Notebook on a nanobody against an envelope stress response protein of the Asp23/Gls24 family

The target was an Asp23/Gls24 family envelope stress response protein from Chloroflexota; the sequence used may be one domain of it.

Target sequence: MASTVFSKKGVGDGVRIEVQDNIALIDLHLIFKQDVNIREVSRNVQQNVTRAIQETVGMDVAEVNVHIEDIDYSNPV

Starting nanobody, numbered sequentially from its first residue: QVQLVESGGGLVQAGGSLRLSCAASGIDFGGYVRAWYRQDPGKQRALVARILVGGSTTYDDSVKGRFTISRDNAKNTVHLQMNSLKPEDTAVYYCNAIRGFDKENYWGQGTQVTVSS

The predicted pose of the binder on its target:
């Protein structure tokens, strides 16, 4: 069994993937604009990342965590 | 506030079918492992079925081939189709959502399933 965790910071997005027994646990840190449908966009991101891991890497996906690091409050006053 | 609410339980004769549903609000559980557990009086909750985000499923041996777990992330729901029910399936059934990264573990209040002979 191998576990690999990556965390990317400093660009506004981060991806962390933990792998256990060829099963991925995915942790995403994203920035969304205020005027988007956060639920739908988050769901689409989860689906697309899940599909990419399964199809490109060949791993199953146990969970996908989407953390919204900065939303809706970036508007200048 | 986060809520998981089970429905679809009730009384059914042996050999019958029920479909349990779990409606969720407060959090989008599309990124969570979803599961159904059941509990007999005086015992610990036992896993019945589990479904991963990627769609892989796991079933307790006693229900394999009779029960089917599914999820609809667009509706934030998870279901348990229970066919060929037996009296030993009688229990309180709980909907569950887990995400290990955040050590999040959510439970519904449970729904009674009673299978009469």
């Amino acid at each position: 069994m191998a576990s690999t965790v990556f965390s990317k910071k400093g660009v506004g997005d981060g991806v962390r993937i933990e792998v256990q027994d060829n099963i991925a646990l995915i942790d995403l840190h994203l920035i969304f604009k205020q005027d988007v449908n956060i639920r739908e966009v988050s769901r689409n991101v989860q689906q697309n990342v899940t599909r990419a891991i399964q199809e490109t890497v060949g791993m199953d996906v146990a969970e996908v965590n989407v953390h919204i690091e900065d939303i809706d409050y970036s508007n200048p006053v | 506030q986060v809520q998981l609410v089970e429905s679809g339980g009730g009384l059914v004769q042996a050999g019958g079918s029920l479909r349990l549903s779990c409606a969720a609000s407060g959090i989008d559980f599309g990124g969570y492992v979803r599961a159904w557990y059941r509990q007999d009086p005086g015992k610990q909750r036992a896993l019945v079925a589990r479904i991963l985000v990627g769609g892989s499923t796991t079933y307790d041996d006693s229900v394999k081939g009779r029960f089917t777990i599914s999820r609809d992330n667009a509706k934030n729901t998870v279901h348990l189709q229970m066919n060929s029910l037996k009296p030993e399936d009688t229990a309180v059934y709980y909907c569950n959502a887990i995400r290990g990264f955040d050590k999040e573990n959510y439970w519904g209040q449970g729904t009674q399933v009673t299978v009469s002979s």

Every structure and every binding outcome described here was computed by a prediction model; none was measured.

Round 1 put methionine in place of the binder's Gly30, in its first binding loop (CDR1). The changed design was more likely to bind than the starting design, by the model, and became the running best. The starting design had no reliably predicted placement on the target, so there were no earlier contacts to compare. With the change, Met30 lay against Arg43 and Gln47 on a helix of the target. A plausible reason is that methionine offers a long, flexible side chain where glycine has none.

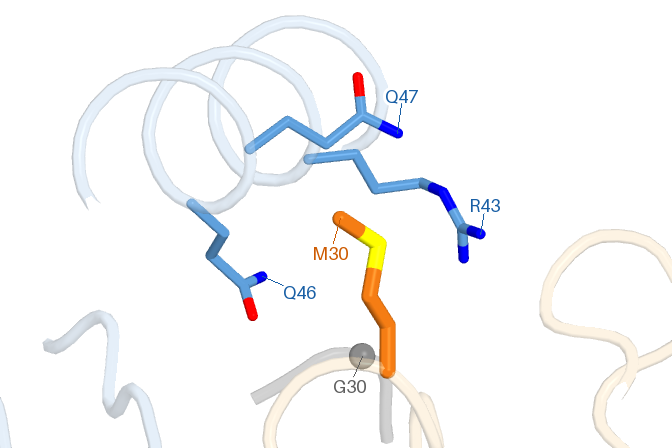
Close-up of methionine (orange) in place of Gly30 (gray), with the target's Arg43, Gln46 and Gln47 in blue. Dashes in these pictures mark polar contacts in a single prediction; a bond that most other predictions lack is treated as absent in the text.

Round 2 made two changes to that design: aspartate in place of Gly54, in the second loop (CDR2), and glutamate in place of Phe101, in the third (CDR3). The pair scored far below the running best and was dropped. In the running best, the backbone of Gly54 hydrogen-bonded to the target's Gln54 and Val61. Phe101 packed against the target's Arg16, Glu18, Leu25, Ile26 and Asp27, while its backbone bonded to Glu63. The model could not place the variant with confidence, so the fate of these contacts is unknown. Glutamate probably suited its site poorly because it brought a negative charge towards the target's Glu18 and Asp27, but the two changes were not separated.

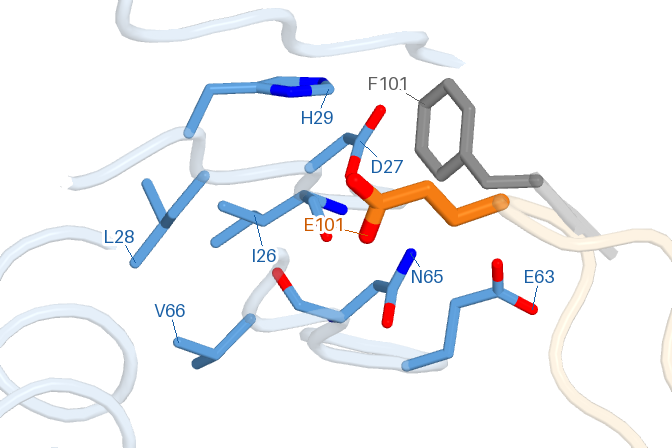
Close-up of glutamate in place of Phe101, laid onto the earlier design's pose, with the target's Asp27, Glu63 and Asn65 among the residues drawn.

Round 3 tried aspartate in place of Gly31, in CDR1, as a single change. It was predicted to destabilize the complex strongly, and Gly31 stayed. This glycine had met the target backbone to backbone, through a hydrogen bond with Val64 on a strand. No dependable placement was predicted for the variant. Since the change stood alone, the fall belongs to it; the likely reason is that the site had little room for an added side chain.

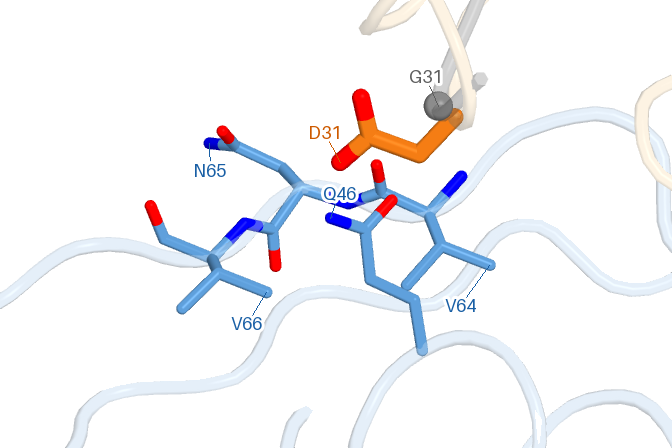
Close-up of aspartate in place of Gly31, laid onto the earlier design's pose, with the target's Gln46, Val64, Asn65 and Val66.

Round 4 combined serine in place of Asp28 (CDR1), arginine in place of Leu52 (CDR2) and tyrosine in place of Phe101 (CDR3). By the model, this triple variant was far less likely to bind than the running best, and none of it was kept. Asp28 had formed a salt bridge with the target's Arg43, Leu52 had packed against Ile23 and Ala62, and Phe101 had held the contacts described in round 2. None of these could be traced in the variant, whose placement was uncertain. Arginine's charge was probably a poor match for the nonpolar Ile23 and Ala62, though the result does not show which change did the damage.

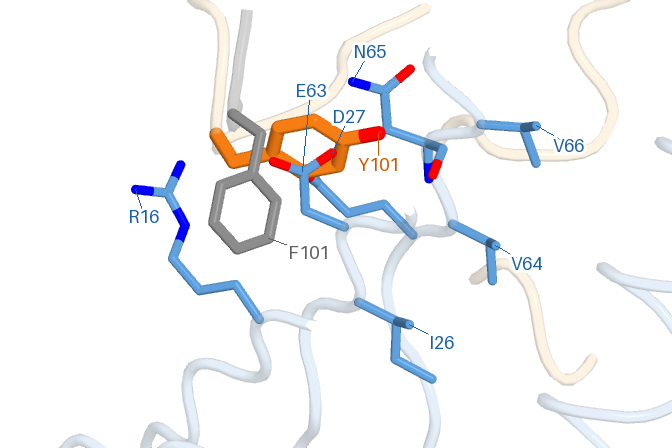
Close-up of tyrosine in place of Phe101, laid onto the earlier design's pose, with the target's Arg16, Ile26, Asp27 and Glu63 among the residues drawn.

Round 5 brought lysine in place of Tyr32 (CDR1), asparagine in place of Arg99 and isoleucine in place of Gly100 (both CDR3). The variant scored far above the running best and replaced it, with all three changes carried forward. At position 32, tyrosine and lysine alike made only marginal contact with the target's Ala62. Arg99 had packed against Glu63 and Asn65 and bonded to Asn65 and to the backbone of Val64; Asn99 kept just the hydrogen bond to Asn65. Ile100 preserved the backbone hydrogen bond to Glu63 that Gly100 had made, and its side chain now packed on Leu25 and Glu63. That added nonpolar contact may have helped, but the three changes arrived together. One feature looked unfavorable: the binder's Asp102 now sat near the target's Asp27, which has the same charge.

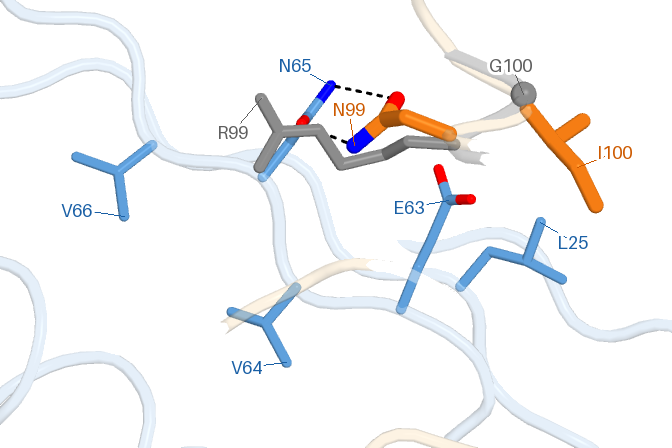
Close-up of asparagine in place of Arg99 and isoleucine in place of Gly100, with the target's Leu25, Glu63, Val64 and Asn65 among the residues drawn.

Round 6 changed three positions: lysine in place of Thr58 (CDR2), arginine in place of Phe101 and tyrosine in place of Asp102 (both CDR3). This set was predicted to destabilize the complex strongly, and the running best stood. Thr58 had made no lasting contact. Phe101 had its packing and backbone bond, and Asp102, despite its closeness to Asp27, had hydrogen-bonded to the target's Asn65 and His67. The variant's position on the target was not predicted reliably. Tyrosine lacks aspartate's charge and is much larger, which may have cost the contacts at 102, but no single change can be blamed from this round.

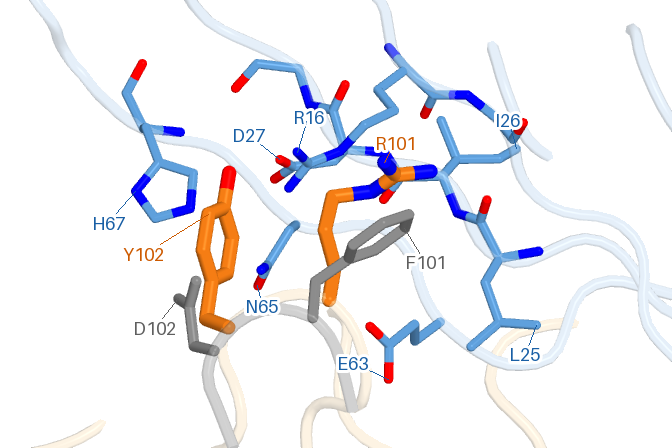
Close-up of arginine in place of Phe101 and tyrosine in place of Asp102, laid onto the earlier design's pose, with the target's Asp27, Glu63, Asn65 and His67 among the residues drawn.

Round 7 set leucine in place of Gly54 (CDR2), glycine in place of Phe101 and glutamate in place of Asp102 (both CDR3). The result scored far below the running best, and all three changes were discarded. The old residues had supplied the Gly54 backbone bonds to the target's Gln54 and Val61, the broad packing of Phe101, and the bonds from Asp102 to Asn65 and His67. The model gave no trustworthy arrangement to show what replaced them. Glycine has no side chain with which to repeat phenylalanine's packing, a likely part of the loss, though its share is unknown.

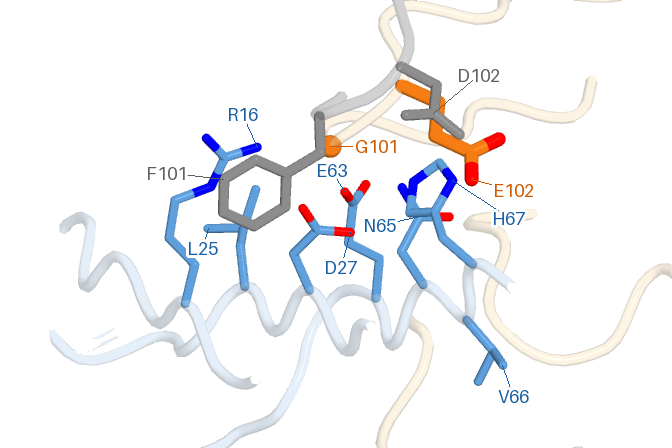
Close-up of glycine in place of Phe101 and glutamate in place of Asp102, laid onto the earlier design's pose, with the target's Leu25, Asp27, Asn65 and His67 among the residues drawn.

Round 8 stayed in CDR2, with phenylalanine in place of Leu52 and arginine in place of Val53. By the model the variant was far less likely to bind, so Leu52 and Val53 were retained. Leu52 had packed against the target's Ile23 and Ala62. Val53 had packed on Thr50, Val61, Ala62 and Glu63 and also bonded, backbone to backbone, with Val61 and Ala62. The variant could not be positioned with any certainty. Both new side chains are larger than the old ones, and crowding is a reasonable inference; which one mattered more was not tested.

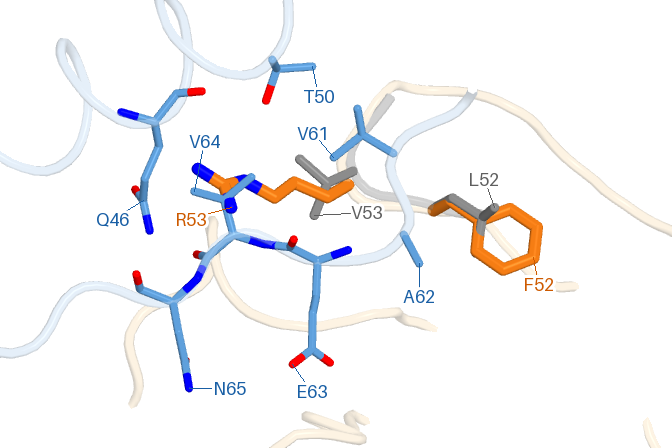
Close-up of phenylalanine in place of Leu52 and arginine in place of Val53, laid onto the earlier design's pose, with the target's Thr50, Val61, Ala62 and Glu63 among the residues drawn.

Round 9 placed alanine in place of Ile98 and arginine in place of Phe101, both in CDR3. The pair was predicted to stabilize the complex relative to the running best, and both changes were carried forward. Position 98 grazed the target's Glu63 before and after. Arg101 still packed on Glu18, Leu25 and Asp27, gave up the packing on Arg16 and Ile26, and formed salt bridges with Glu18 and Asp27. Its backbone bond to Glu63 remained, while Ile100 no longer packed on Glu63. A positive charge beside two negative ones probably helped, although the part played by Ala98 was not isolated.

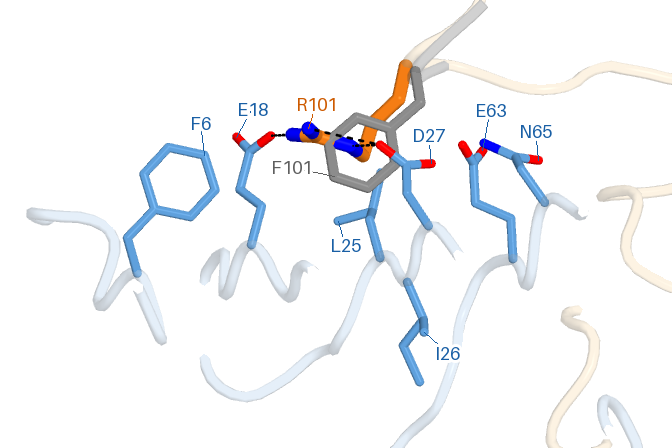
Close-up of arginine in place of Phe101, with the target's Glu18, Leu25, Asp27 and Glu63 among the residues drawn.

Round 10 tested tryptophan in place of Met30 (CDR1) together with methionine in place of Gly54 (CDR2). The double variant scored far below the running best and went no further. Met30 had been packing on the target's Arg43, Gln46 and Gln47, and Gly54 had kept its backbone bonds to Gln54 and Val61. No firm placement emerged for the variant. Each change enlarged a side chain at the interface, so crowding at one or both sites is the likely reason.

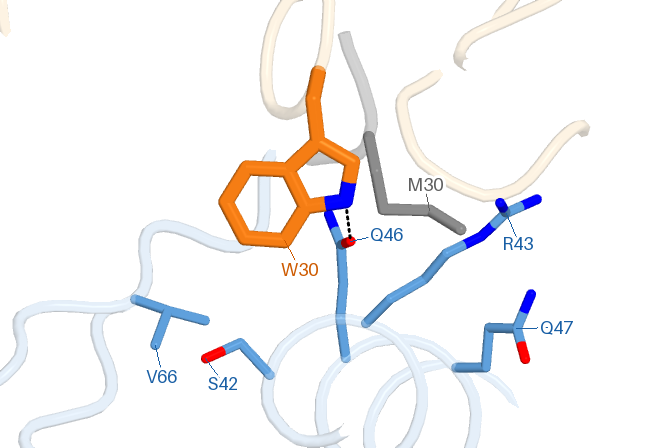
Close-up of tryptophan in place of Met30, with the target's Arg43, Gln46 and Gln47 among the residues drawn.

Round 11 was a single change in CDR2, threonine in place of Ser56. It scored level with the running best, which was left as it was. Serine had hydrogen-bonded to Asp60, in a loop of the target, and threonine did the same. Both side chains carry a hydroxyl group, which probably explains why the swap was neutral.

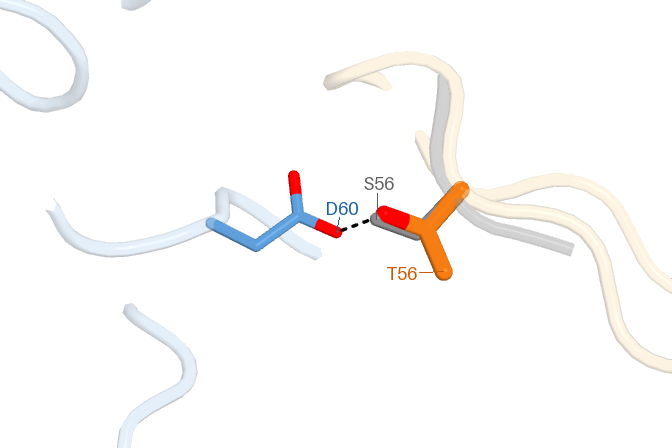
Close-up of threonine in place of Ser56, with the target's Asp60.

Round 12 joined glutamine in place of Leu52 and alanine in place of Ser56 (both CDR2) with phenylalanine in place of Arg101 (CDR3). The combination was predicted to destabilize the complex strongly, and the running best was unchanged. At stake were Leu52's packing on the target's Ile23 and Ala62, Ser56's bond to Asp60, and Arg101's salt bridges with Glu18 and Asp27. The variant's contacts could not be predicted dependably. Polar glutamine was probably a weaker partner than leucine for Ile23 and Ala62, but the three effects remain tangled.

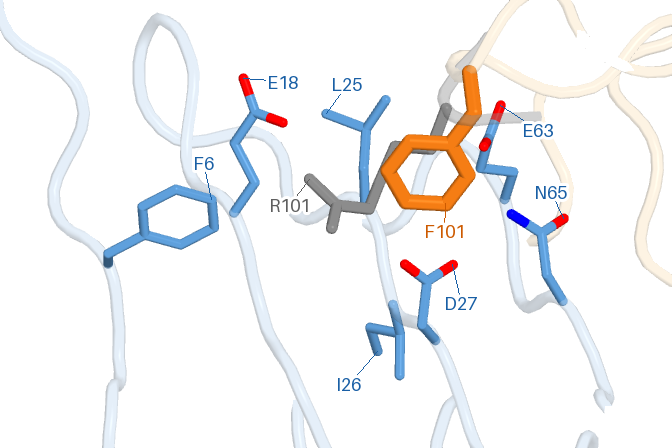
Close-up of phenylalanine in place of Arg101, laid onto the earlier design's pose, with the target's Glu18, Leu25, Asp27 and Glu63 among the residues drawn.

Round 13 returned to position 58, with lysine in place of Thr58 as the only change. By the model it was about as likely to bind as the running best, and Thr58 was kept. Neither residue held a lasting contact with the target, which fits the neutral result. Ser56 lost its hydrogen bond to the target's Asp60, apparently at little cost.

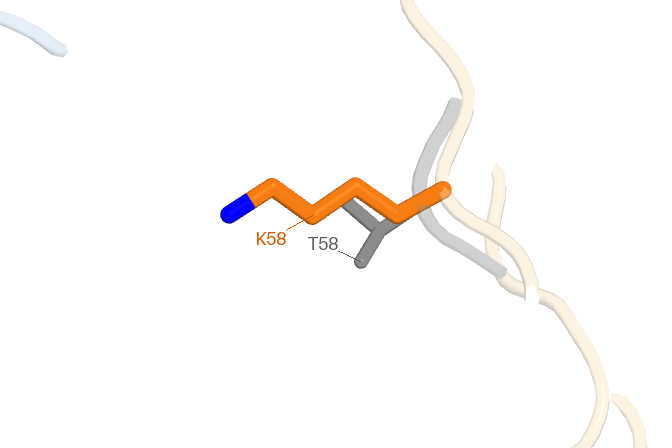
Close-up of lysine in place of Thr58, with no target residue close enough to be drawn.

Round 14 made two changes in CDR3, arginine in place of Asn99 and glutamate in place of Arg101. The variant scored far below the running best and was rejected. Arg99 packed on and hydrogen-bonded to the target's Asn65, as Asn99 had. Glu101 kept the backbone bond to Glu63 but lost the salt bridges, leaving its negative charge near Asp27 and Glu63. Asp102 also lost its bond to His67. Repulsion between like charges at 101 is the most likely reason, though arginine at 99 was not tested separately.

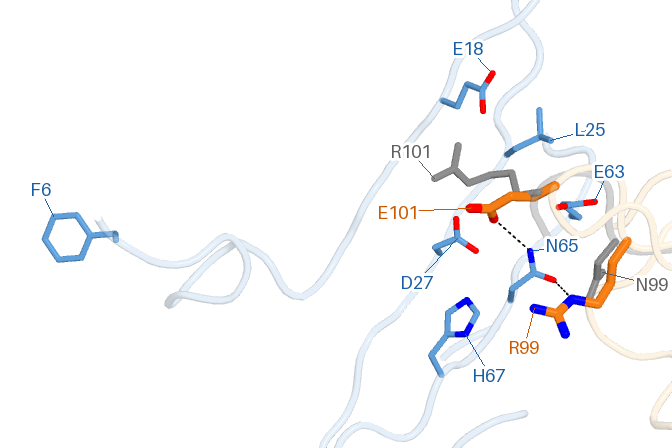
Close-up of arginine in place of Asn99 and glutamate in place of Arg101, with the target's Glu18, Asp27, Glu63 and Asn65 among the residues drawn.

Round 15 substituted histidine in place of Ile100, again in CDR3. No real difference from the running best was predicted, and Ile100 stayed. Histidine gave up the packing on the target's Leu25 but added a hydrogen bond to Glu63, and the backbone bond to Glu63 was unaffected. The polar contact may have made up for the lost nonpolar one.

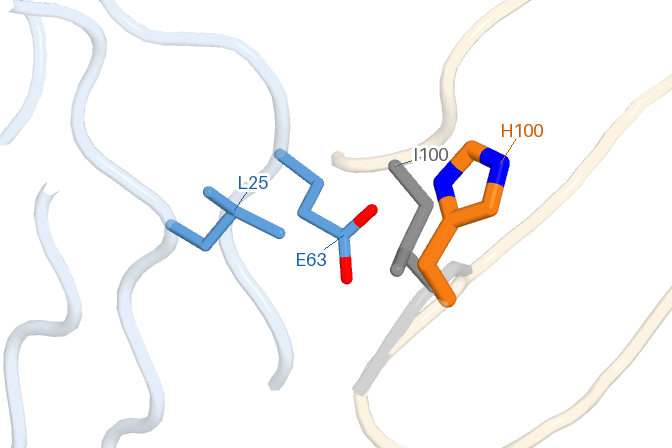
Close-up of histidine in place of Ile100, with the target's Leu25 and Glu63.

Round 16 introduced serine in place of Gly54 (CDR2), serine in place of Asn99 and alanine in place of Arg101 (both CDR3). This trio was less likely to bind, by the model, a plain drop rather than a large one, and it was not adopted. Ser54 kept the backbone bonds and added contacts with the target's Gln54, Asp60 and Val61; Ser99 hydrogen-bonded to Glu63 and Asn65. Ala101 retained only the backbone bond to Glu63. Met30 and Val53 each lost some packing. The missing positive charge at 101 probably contributed most visibly, but the changes were not tested apart.

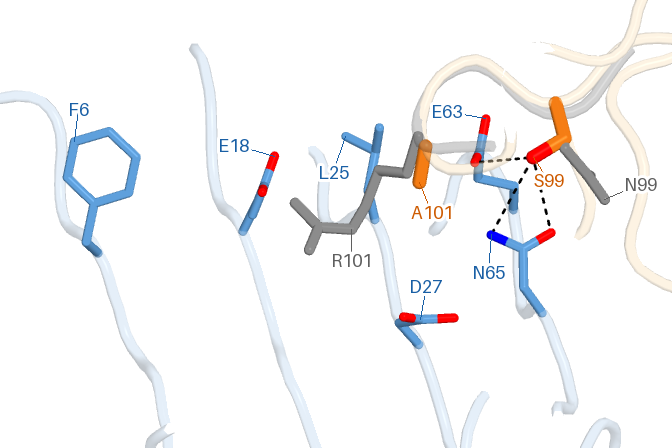
Close-up of serine in place of Asn99 and alanine in place of Arg101, with the target's Glu18, Asp27, Glu63 and Asn65 among the residues drawn.

Round 17 altered three neighbors in CDR2: tryptophan in place of Leu52, leucine in place of Val53 and alanine in place of Gly54. The set was predicted to destabilize the complex strongly, and the original trio remained. These residues had packed on the target's Ile23, Val61, Ala62 and Glu63 and bonded through their backbones to Gln54, Val61 and Ala62. Nothing reliable could be said of the variant's contacts. All three side chains grew, so a lack of space is a fair inference for the group, not for any one member.

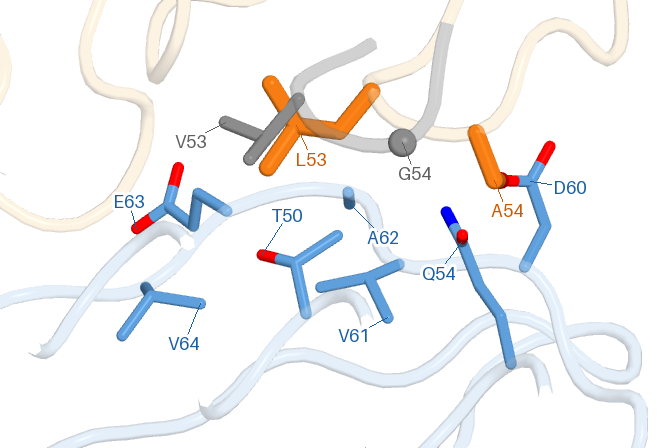
Close-up of leucine in place of Val53 and alanine in place of Gly54, with the target's Gln54, Val61, Ala62 and Glu63 among the residues drawn.

Round 18 paired isoleucine in place of Leu52 (CDR2) with phenylalanine in place of Ile100 (CDR3). The pair scored about the same as the running best, so neither change was taken up. Ile52 packed on the target's Asp60, Val61 and Ala62 instead of Ile23 and Ala62. Phe100 still packed on Leu25 and kept the backbone bond to Glu63. Both replacements are nonpolar, like the residues they replaced, which may be why little changed.

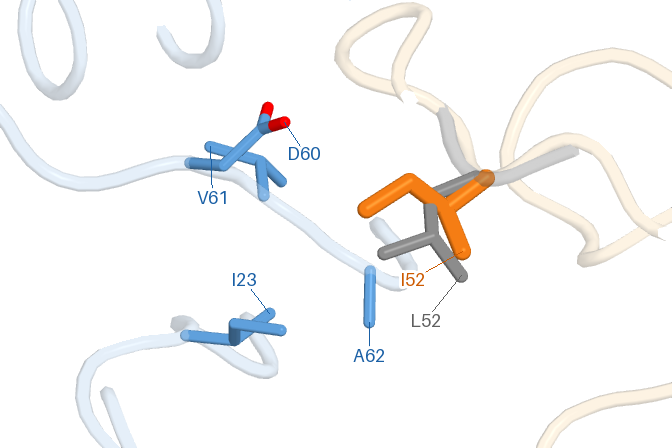
Close-up of isoleucine in place of Leu52, with the target's Ile23, Asp60, Val61 and Ala62.

Round 19 made one change in CDR1, glutamate in place of Asp28. It was far less likely to bind than the running best, by the model, and Asp28 was kept. Glutamate held the salt bridge with the target's Arg43 and added contacts with Arg39, including a second salt bridge. Elsewhere, Val33 lost its packing on Ala62, and the framework residue Asn73 lost its backbone bond to Arg43. The longer side chain may have disturbed the fit around it, but the contacts do not fully explain so large a fall.

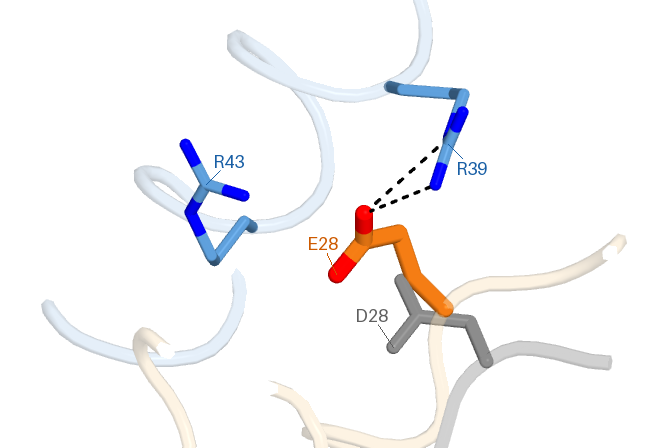
Close-up of glutamate in place of Asp28, with the target's Arg39 and Arg43.

The overall best was the design from round 9, carrying Met30, Lys32, Ala98, Asn99, Ile100 and Arg101. It scored far above the starting design, and its interface was predicted with moderate confidence.

Overall best design: QVQLVESGGGLVQAGGSLRLSCAASGIDFMGKVRAWYRQDPGKQRALVARILVGGSTTYDDSVKGRFTISRDNAKNTVHLQMNSLKPEDTAVYYCNAANIRDKENYWGQGTQVTVSS

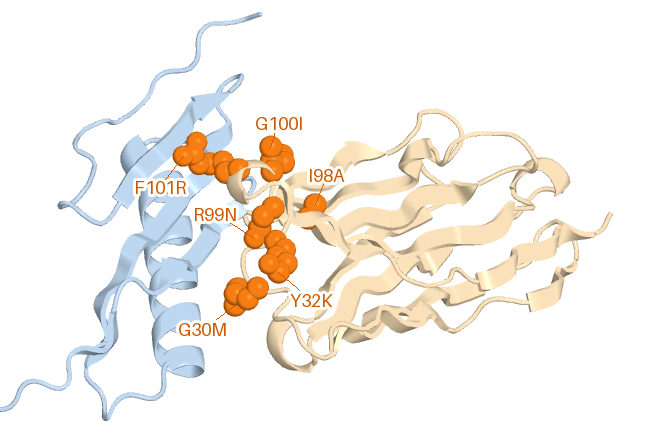
The whole complex of the overall best design, with the target in pale blue, the binder in pale orange and the side chains that differ from the start as orange spheres.

For this target, the predictions favor a binder that meets the helix around Arg43 with CDR1, the loop from Asp60 to Ala62 with CDR2, and the strands bearing Glu18, Leu25, Asp27, Glu63 and Asn65 with CDR3. In CDR1, position 28 wants a short negative side chain: aspartate served, and glutamate alone failed badly despite its salt bridges. Position 30 gained from methionine, while tryptophan appeared only in a failing pair. Position 31 should stay glycine, since aspartate alone was costly.

In CDR2, position 52 favors a medium-sized nonpolar side chain, leucine or isoleucine; arginine, glutamine, phenylalanine and tryptophan all occurred in failing groups. Valine at 53 and glycine at 54 are the safest choices, because every replacement came in a group that scored worse, though none was tested alone. Serine and threonine were equivalent at 56, and position 58 tolerated lysine.

In CDR3, asparagine at 99 suits the target's Asn65. Position 100 accepted isoleucine, histidine and, alongside Ile52, phenylalanine, all with the backbone bond to Glu63 intact. Position 101 favors arginine, facing Glu18 and Asp27; glutamate there fell badly twice, each time with another change. Aspartate at 102 is best left alone, although it sits near Asp27, because tyrosine and glutamate were seen only in failing groups. Above all, the predictions advise against adding negative charge near Asp27 and Glu63, or bulk where CDR1 and CDR2 meet the target through their backbones.